The target is the bacterial ATP-binding protein IstB: MPSHHNILIVGPCGTGKTFLACALAHKACLSGYTSLYCRVGRLLSELQLGKGDGQYSKRMTELAKTDVLILDDFGLSPLTEDHQRDLLEILDDRHDKHSTIVTSQVPIKLWHDCIGNETLADAILDRLVHNSYRVEIKGESMRKARNHIGKDKNSLKEEKTPNPLLVQKSDED

We start from this 69-residue minibinder: QKLQIYQEFIQALADFARESGLQIRWKNPDPKNPNSKPILEIDLSKLPPEKRERYKKVEEAYRKYLKAQ

Computed backbone of the complex, before any changes:
Amino acid sequence: MPSHHNILIVGPCGTGKTFLACALAHKACLSGYTSLYCRVGRLLSELQLGKGDGQYSKRMTELAKTDVLILDDFGLSPLTEDHQRDLLEILDDRHDKHSTIVTSQVPIKLWHDCIGNETLADAILDRLVHNSYRVEIKGESMRKARNHIGKDKNSLKEEKTPNPLLVQKSDED
Amino acid sequence: QKLQIYQEFIQALADFARESGLQIRWKNPDPKNPNSKPILEIDLSKLPPEKRERYKKVEEAYRKYLKAQ
């Protein structure tokens, strides 16, 4: 399969981003793919600690080979430049090979500022946003699905990327 | 019924993932066998013993999900 789209799930805390990411990971596994869930900040910190004991190379190999990688809570904490370099290497190793699912409370338009270093942010976002599906989950509006289903679809339409396909949140259907 | 049981399992797993911060690995031991079920691998040694009760909720929900298949 040559198509390896990333999925970017954005919305306020408590809106089901992690639920959707885990549902996608589980569904991929039922289809024969491997999946791995990581909290972004913890993963990047553990990678830095692992450079002294040989775990870094082992972890990077796992991250490069996993078919579906979830990076949960992107933008929750500031990234050091070392974190940014590790993140870029992970995404570069996966580019055009595997799908990455990112969840974030931060709107995508602010991710460049969240990353920090202009050059690294450009490179990271080129690998994440290019050929990606965007899913925006509205907080109170999404939970009011008992009143109005069309509101979720309108919100997704407003966040449309240049990507050719739009992915709907499955548990809202 | 099956959808609700699936949703309860995924919700329990998502809650555990966010509360623990632990990595979760999904593997399918035999992807060519339609009866082969995913295995969830979690290193619980990184979680204090008193907090492992949340994981038992994940196990219970997963067993219920598997029975409903």
């Amino acid at each position: 399969m040559p198509s390896h789209h990333n999925i970017l799930i954005v919305g306020p805390c408590g809106t089901g981003k992690t639920f959707l990411a885990c549902a996608l990971a589980h569904k991929a596994c039922l289809s024969g793919y491997t999946s791995l869930y990581c909290r972004v900040g913890r993963l990047l910190s553990e990678l830095q600690l692992g450079k002294g004991d040989g775990q870094y190379s082992k972890r990077m190999t796992e991250l490069a080979k996993t078919d579906v990688l979830i990076l949960d809570d992107f933008g929750l904490s500031p990234l050091t430049e070392d974190h940014q370099r590790d993140l870029l290497e992970i995404l570069d190793d996966r580019h055009d090979k595997h799908s990455t699912i990112v969840t974030s409370q931060v709107p995508i338009k602010l991710w460049h500022d969240c990353i920090g270093n202009e050059t690294l942010a450009d490179a990271i976002l080129d690998r994440l946003v290019h050929n990606s599906y965007r899913v925006e989950i509205k907080g109170e509006s999404m939970r009011k699905a008992r009143n109005h289903i069309g509101k979720d679809k309108n919100s997704l339409k407003e966040e449309k990327t240049p990507n050719p396909l739009l992915v709907q949140k499955s548990d809202e259907d | 019924q099956k959808l609700q049981i699936y949703q309860e399992f995924i919700q329990a797993l998502a809650d555990f993932a966010r509360e623990s911060g632990l990595q979760i690995r999904w593997k399918n031991p035999d992807p060519k066998n339609p009866n082969s079920k995913p295995i969830l691998e979690i290193d619980l040694s990184k979680l204090p013993p008193e907090k492992r009760e949340r994981y038992k909720k994940v196990e219970e929900a997963y067993r219920k999900y598997l029975k409903a298949q």

The site has a helical face, running from target T18 and F19 through C22 and H26 to C29 and L30. Beside it lies a strand, T34 to R39, with the charged R42, E62, D72 and D73 nearby. The binder lays its first helix across that face and pairs its first strand with the target's.

Every structure and every change in binding here is computed, not measured. Each variant is built on the best design so far, which we call the reference.

## Variant 1

In R18Y/W26M/P38I, the predicted interaction with the target is strengthened. On the binder's first helix, R18 formed salt bridges with target D72 and D73 but sat close to the positive R39. Tyrosine packs against R39 and hydrogen-bonds to D73, plausibly suiting this mixed-charge patch by removing the repulsion.

On the binder's strand, M26 covers less than tryptophan did, but still touches target A25, H26 and C29. In a loop, I38 keeps proline's contacts. We cannot divide the credit, and all three edits enter the reference.

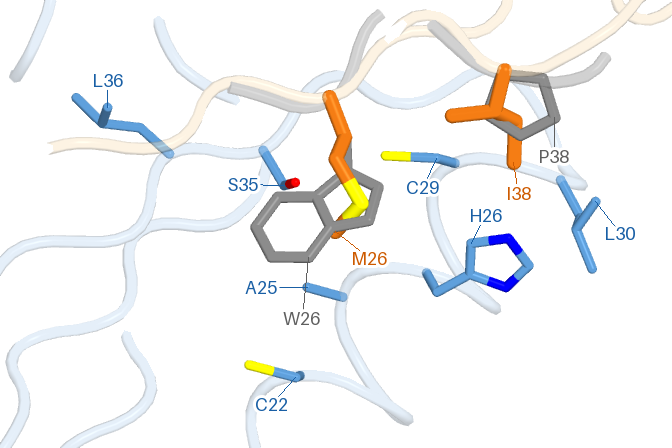
W26M and P38I near target H26, C29 and L30, with old side chains gray, new ones orange and target residues blue. Here and below, any dashes link polar atoms that lie close in one sampled model; the text counts only contacts that most of the models share.

## Variant 2

Binding under A17Y/L22M/I38W is predicted to be severely impaired. Binder A17 rested against target Y37, L22 grazed Y37 and R42, and I38 lay on H26, C29 and L30. Crowding by the two new aromatics is possible, but the model finds no reliable pose to show it.

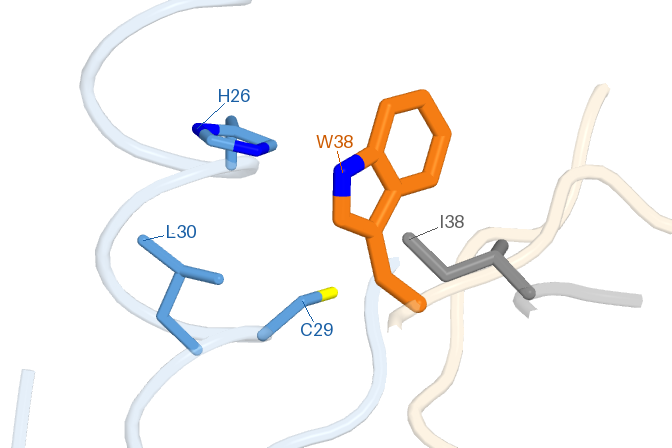
I38W with target H26, C29 and L30.

## Variant 3

A17S/I24V/R25N/K46Q likely binds far more loosely than the reference. Binder S17 and V24 both touch target Y37, and Q46 hydrogen-bonds to R42. On the strand, however, N25 lacks arginine's charge and reach, and the salt bridge to target E62 disappears. That may be the main cost, although binder Q23 picks up a hydrogen bond to E62.

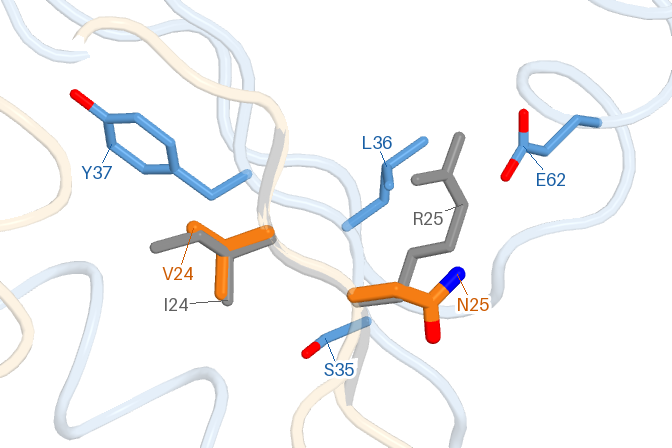
I24V and R25N with target S35, L36, Y37 and E62.

## Variant 4

Q7E/Y18M/I38V is expected to bind about as strongly as the reference, which we keep. Binder E7 still lies on target F19, and V38 retains isoleucine's contacts. M18 gives up the hydrogen bond to target D73 and packs on T18 instead, while its backbone still holds R39. So tyrosine seems dispensable here, unless the other edits compensate.

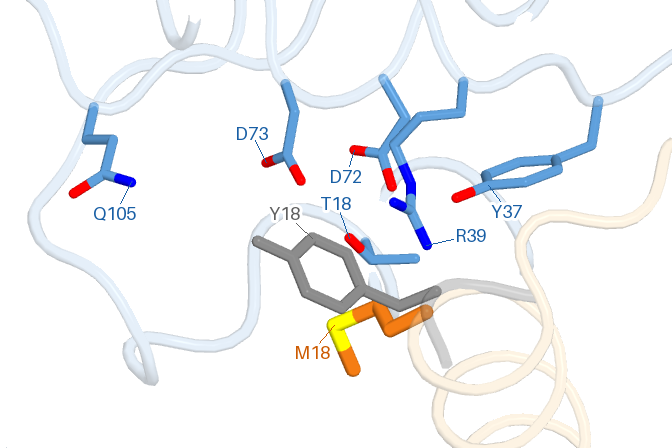
Y18M with target T18, R39, D72 and D73.

## Variant 5

For A14D/G21A/L22I/K46Q, predicted binding deteriorates sharply. Binder D14 puts a carboxylate against target T18 and F19, where alanine needed no water or polar partner, and that is probably costly. In the loops, A21 presses on target R39 and R42, I22 only grazes Y37, and Q46 makes no lasting contact. The pose shifts, and binder Y18 loses its grip on D73.

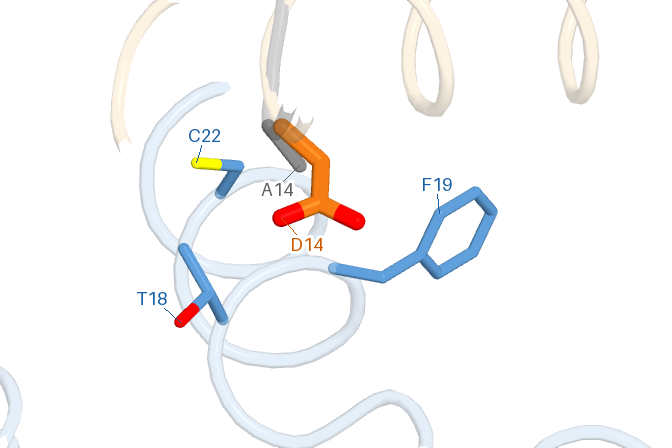
A14D with target T18, F19 and C22, the old binder laid onto the new pose.

## Variant 6

In Y18R/G21A/Q23F/M26H, the modelled interaction is greatly weakened. Binder R18 regains its salt bridges and F23 reaches target L43 and R59, yet that is not enough. The more polar H26 hydrogen-bonds to target S35 but leaves the target's A25 and H26. Binder S20 also loses its backbone bond to R42, perhaps because the neighboring A21 restricts a turn that glycine allowed.

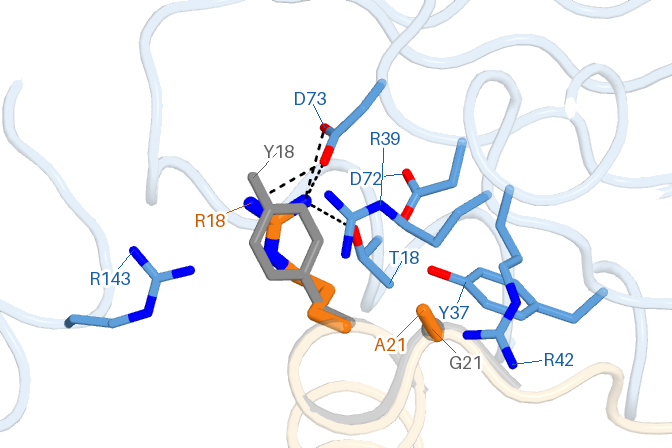
Y18R and G21A with target T18, R39, R42, D72 and D73.

## Variant 7

Binding under Y6I/L13Y/M26I is predicted to be impaired. On the first helix, I6 cannot make tyrosine's hydrogen bond to target H26 and hardly reaches it. The branched I26 on the strand also leaves that histidine, along with A25. Binder Y13 gains contact with C22 and Y65 bonds to H26, but the pose moves. Poorer packing around the histidine may explain the loss.

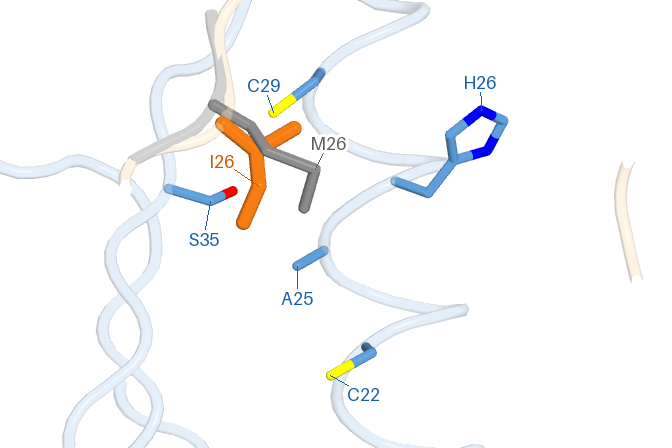
M26I with target C22, A25, H26, C29 and S35.

## Variant 8

Q7L/I10L/L13N/A17R likely binds much more weakly than the reference. All four edits lie on the first helix, where I10 nestled among target F19, C22, A23 and H26. Leucine may fit there differently, and arginine is far larger than the alanine facing Y37. Without a trustworthy pose, these remain guesses.

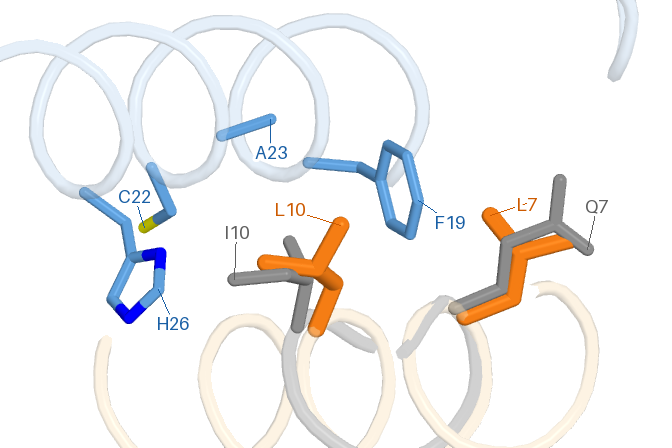
I10L and Q7L with target F19, C22, A23 and H26, the variant laid onto the earlier design's pose.

## Variant 9

L3E/Y6E/E19D/R54Q is computed to bind more strongly than the reference. Only position 6 touches the target steadily, and glutamate, like tyrosine, packs on H26 and hydrogen-bonds to it. A carboxylate may suit this histidine and the target's neighboring K27.

Elsewhere, binder Y65 gains a hydrogen bond to H26, A14 reaches C22, and the binder's own K27 meets T34. The other three edits also make the binder more negative and could contribute indirectly. We carry all four forward as the new reference.

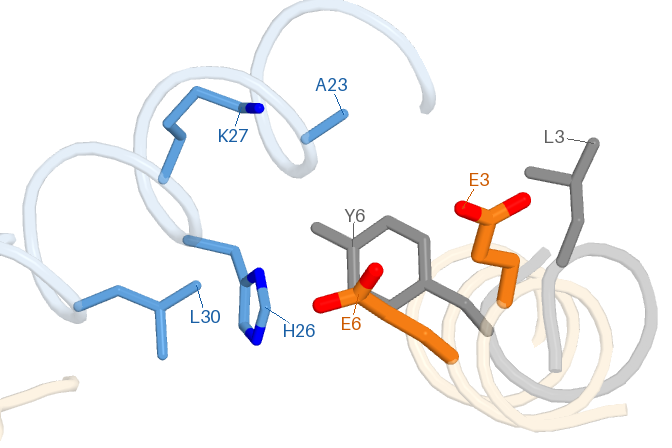
Y6E and L3E with target A23, H26, K27 and L30.

## Variant 10

For I5A/E6Y/Q23L, binding probably deteriorates. Binder position 5 makes no steady contact, and L23 adds target R59 to glutamine's contacts with L36 and C38. The restored Y6 packs on target H26 and K27, but neither it nor binder Y65 now hydrogen-bonds to the histidine. This fits a preference for glutamate at position 6 without isolating it.

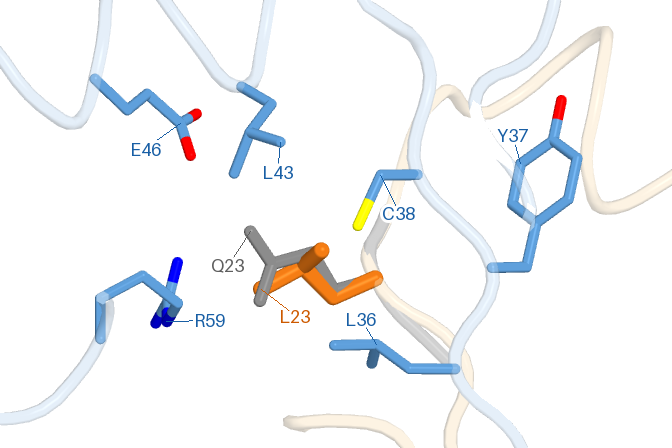
Q23L with target L36, C38, L43 and R59.

## Variant 11

In Q11W/Q23L/I24W/R25H, the predicted interaction is weakened. Binder W11 stays on target F19, L23 again reaches R59, and W24 spreads over C22, S35, Y37 and I70. Meanwhile, binder H25 replaces the salt bridge to E62 with a hydrogen bond, and M26 loses A25. The added bulk apparently fails to repay those losses.

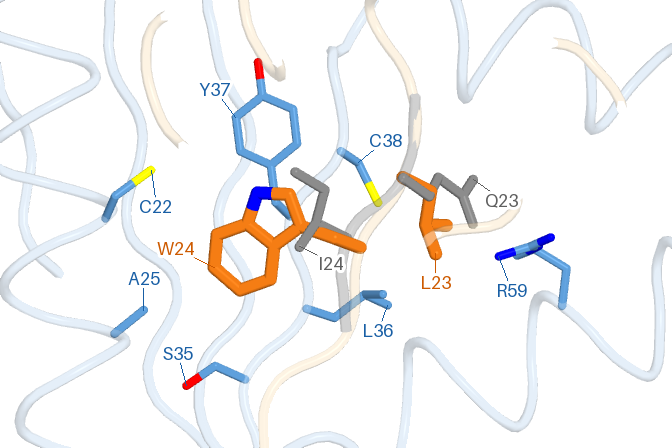
Q23L and I24W with target C22, S35, L36, Y37, C38 and R59.

## Variant 12

Binding under A17D/Y18F/I24L/R25Y is expected to be badly impaired, and no dependable pose emerges. Chemically, binder D17 brings a charge to the spot facing target Y37, F18 lacks the hydroxyl for D73, and Y25 cannot form a salt bridge with E62. L24 alters a strand residue paired with Y37. We cannot tell which matters most.

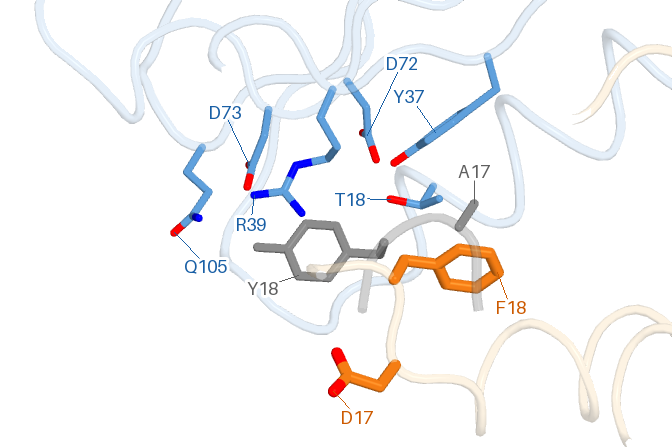
Y18F and A17D with target Y37, R39 and D73, the variant laid onto the earlier design's pose.

## Variant 13

A14P/Y18F/R25K is likely far looser than the reference. Its placement is uncertain, so contacts cannot explain this. Proline is the natural suspect, since it would disrupt the binder's helix just where A14 meets target T18, F19 and C22. By comparison, K25 keeps its charge, and variant 4 managed without a hydroxyl at position 18.

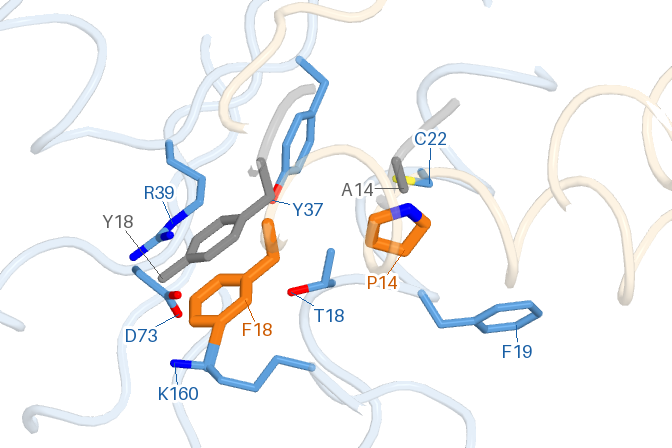
Y18F and A14P with target T18, F19, C22, R39 and D73.

## Variant 14

S20L/L22N/Y65L is predicted to bind much less strongly, again without a credible pose. On the second helix, leucine cannot supply Y65's hydrogen bond to target H26. The other two edits swap polar and oily character around the binder's turn, where S20's backbone held target R42. Either region could be responsible.

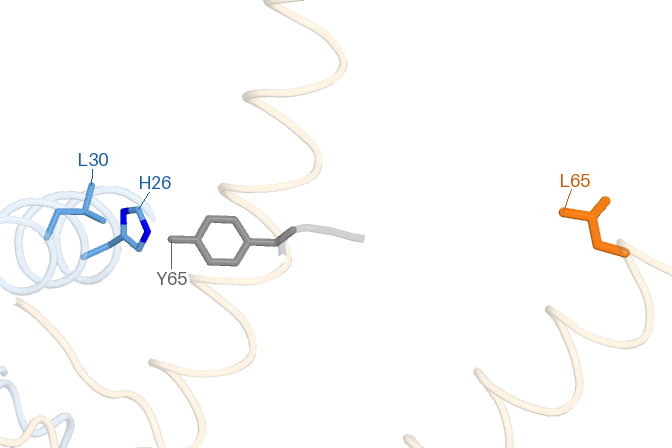
Y65L with target H26 and L30, the variant laid onto the earlier design's pose.

## Variant 15

For Q23A/I24M/M26A/N28Q, computed binding falls steeply. The backbone pairing with target S35 and Y37 survives, M24 packs on Y37, and Q28 only brushes the target. But binder A23 no longer packs on L36 and C38, and A26 is too short to reach target A25, H26 and C29. Strand pairing, it seems, needs side-chain packing to support it.

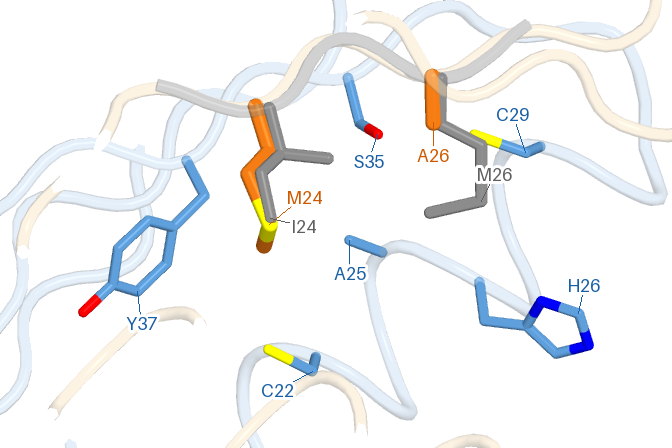
M26A and I24M with target C22, A25, H26, C29, S35 and Y37.

## What this target wants

The best design is variant 9, which carries R18Y/W26M/P38I and L3E/Y6E/E19D/R54Q and is predicted to bind far better than the start: QKEQIEQEFIQALADFAYDSGLQIRMKNPDPKNPNSKIILEIDLSKLPPEKREQYKKVEEAYRKYLKAQ

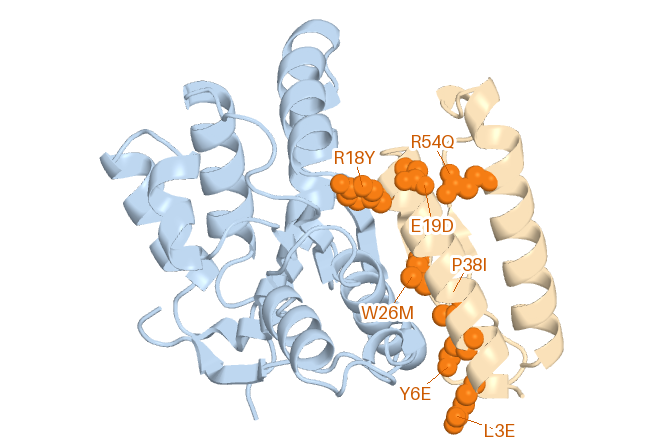
The final complex, with the target pale blue, the binder pale orange and side chains that differ from the start as orange spheres.

Because edits always came in groups, each preference is an inference. On the helical face, the predictions favor hydrogen-bonding partners for target H26, supplied by binder E6 and Y65. They favor nonpolar I10 against F19 and C22, with small alanines at binder positions 14 and 17. Position 18 appears to accept neutral tyrosine or methionine beside target R39, and position 38 isoleucine or valine against C29 and L30.

Along the strand, they favor backbone pairing from binder positions 24 and 26, supported by Q23 on target L36 and C38, R25 reaching E62, and a long nonpolar M26. They disfavor charge or proline at binder position 14, replacing A17 or G21, stripping the strand to alanines, and adding bulk at the expense of the salt bridge.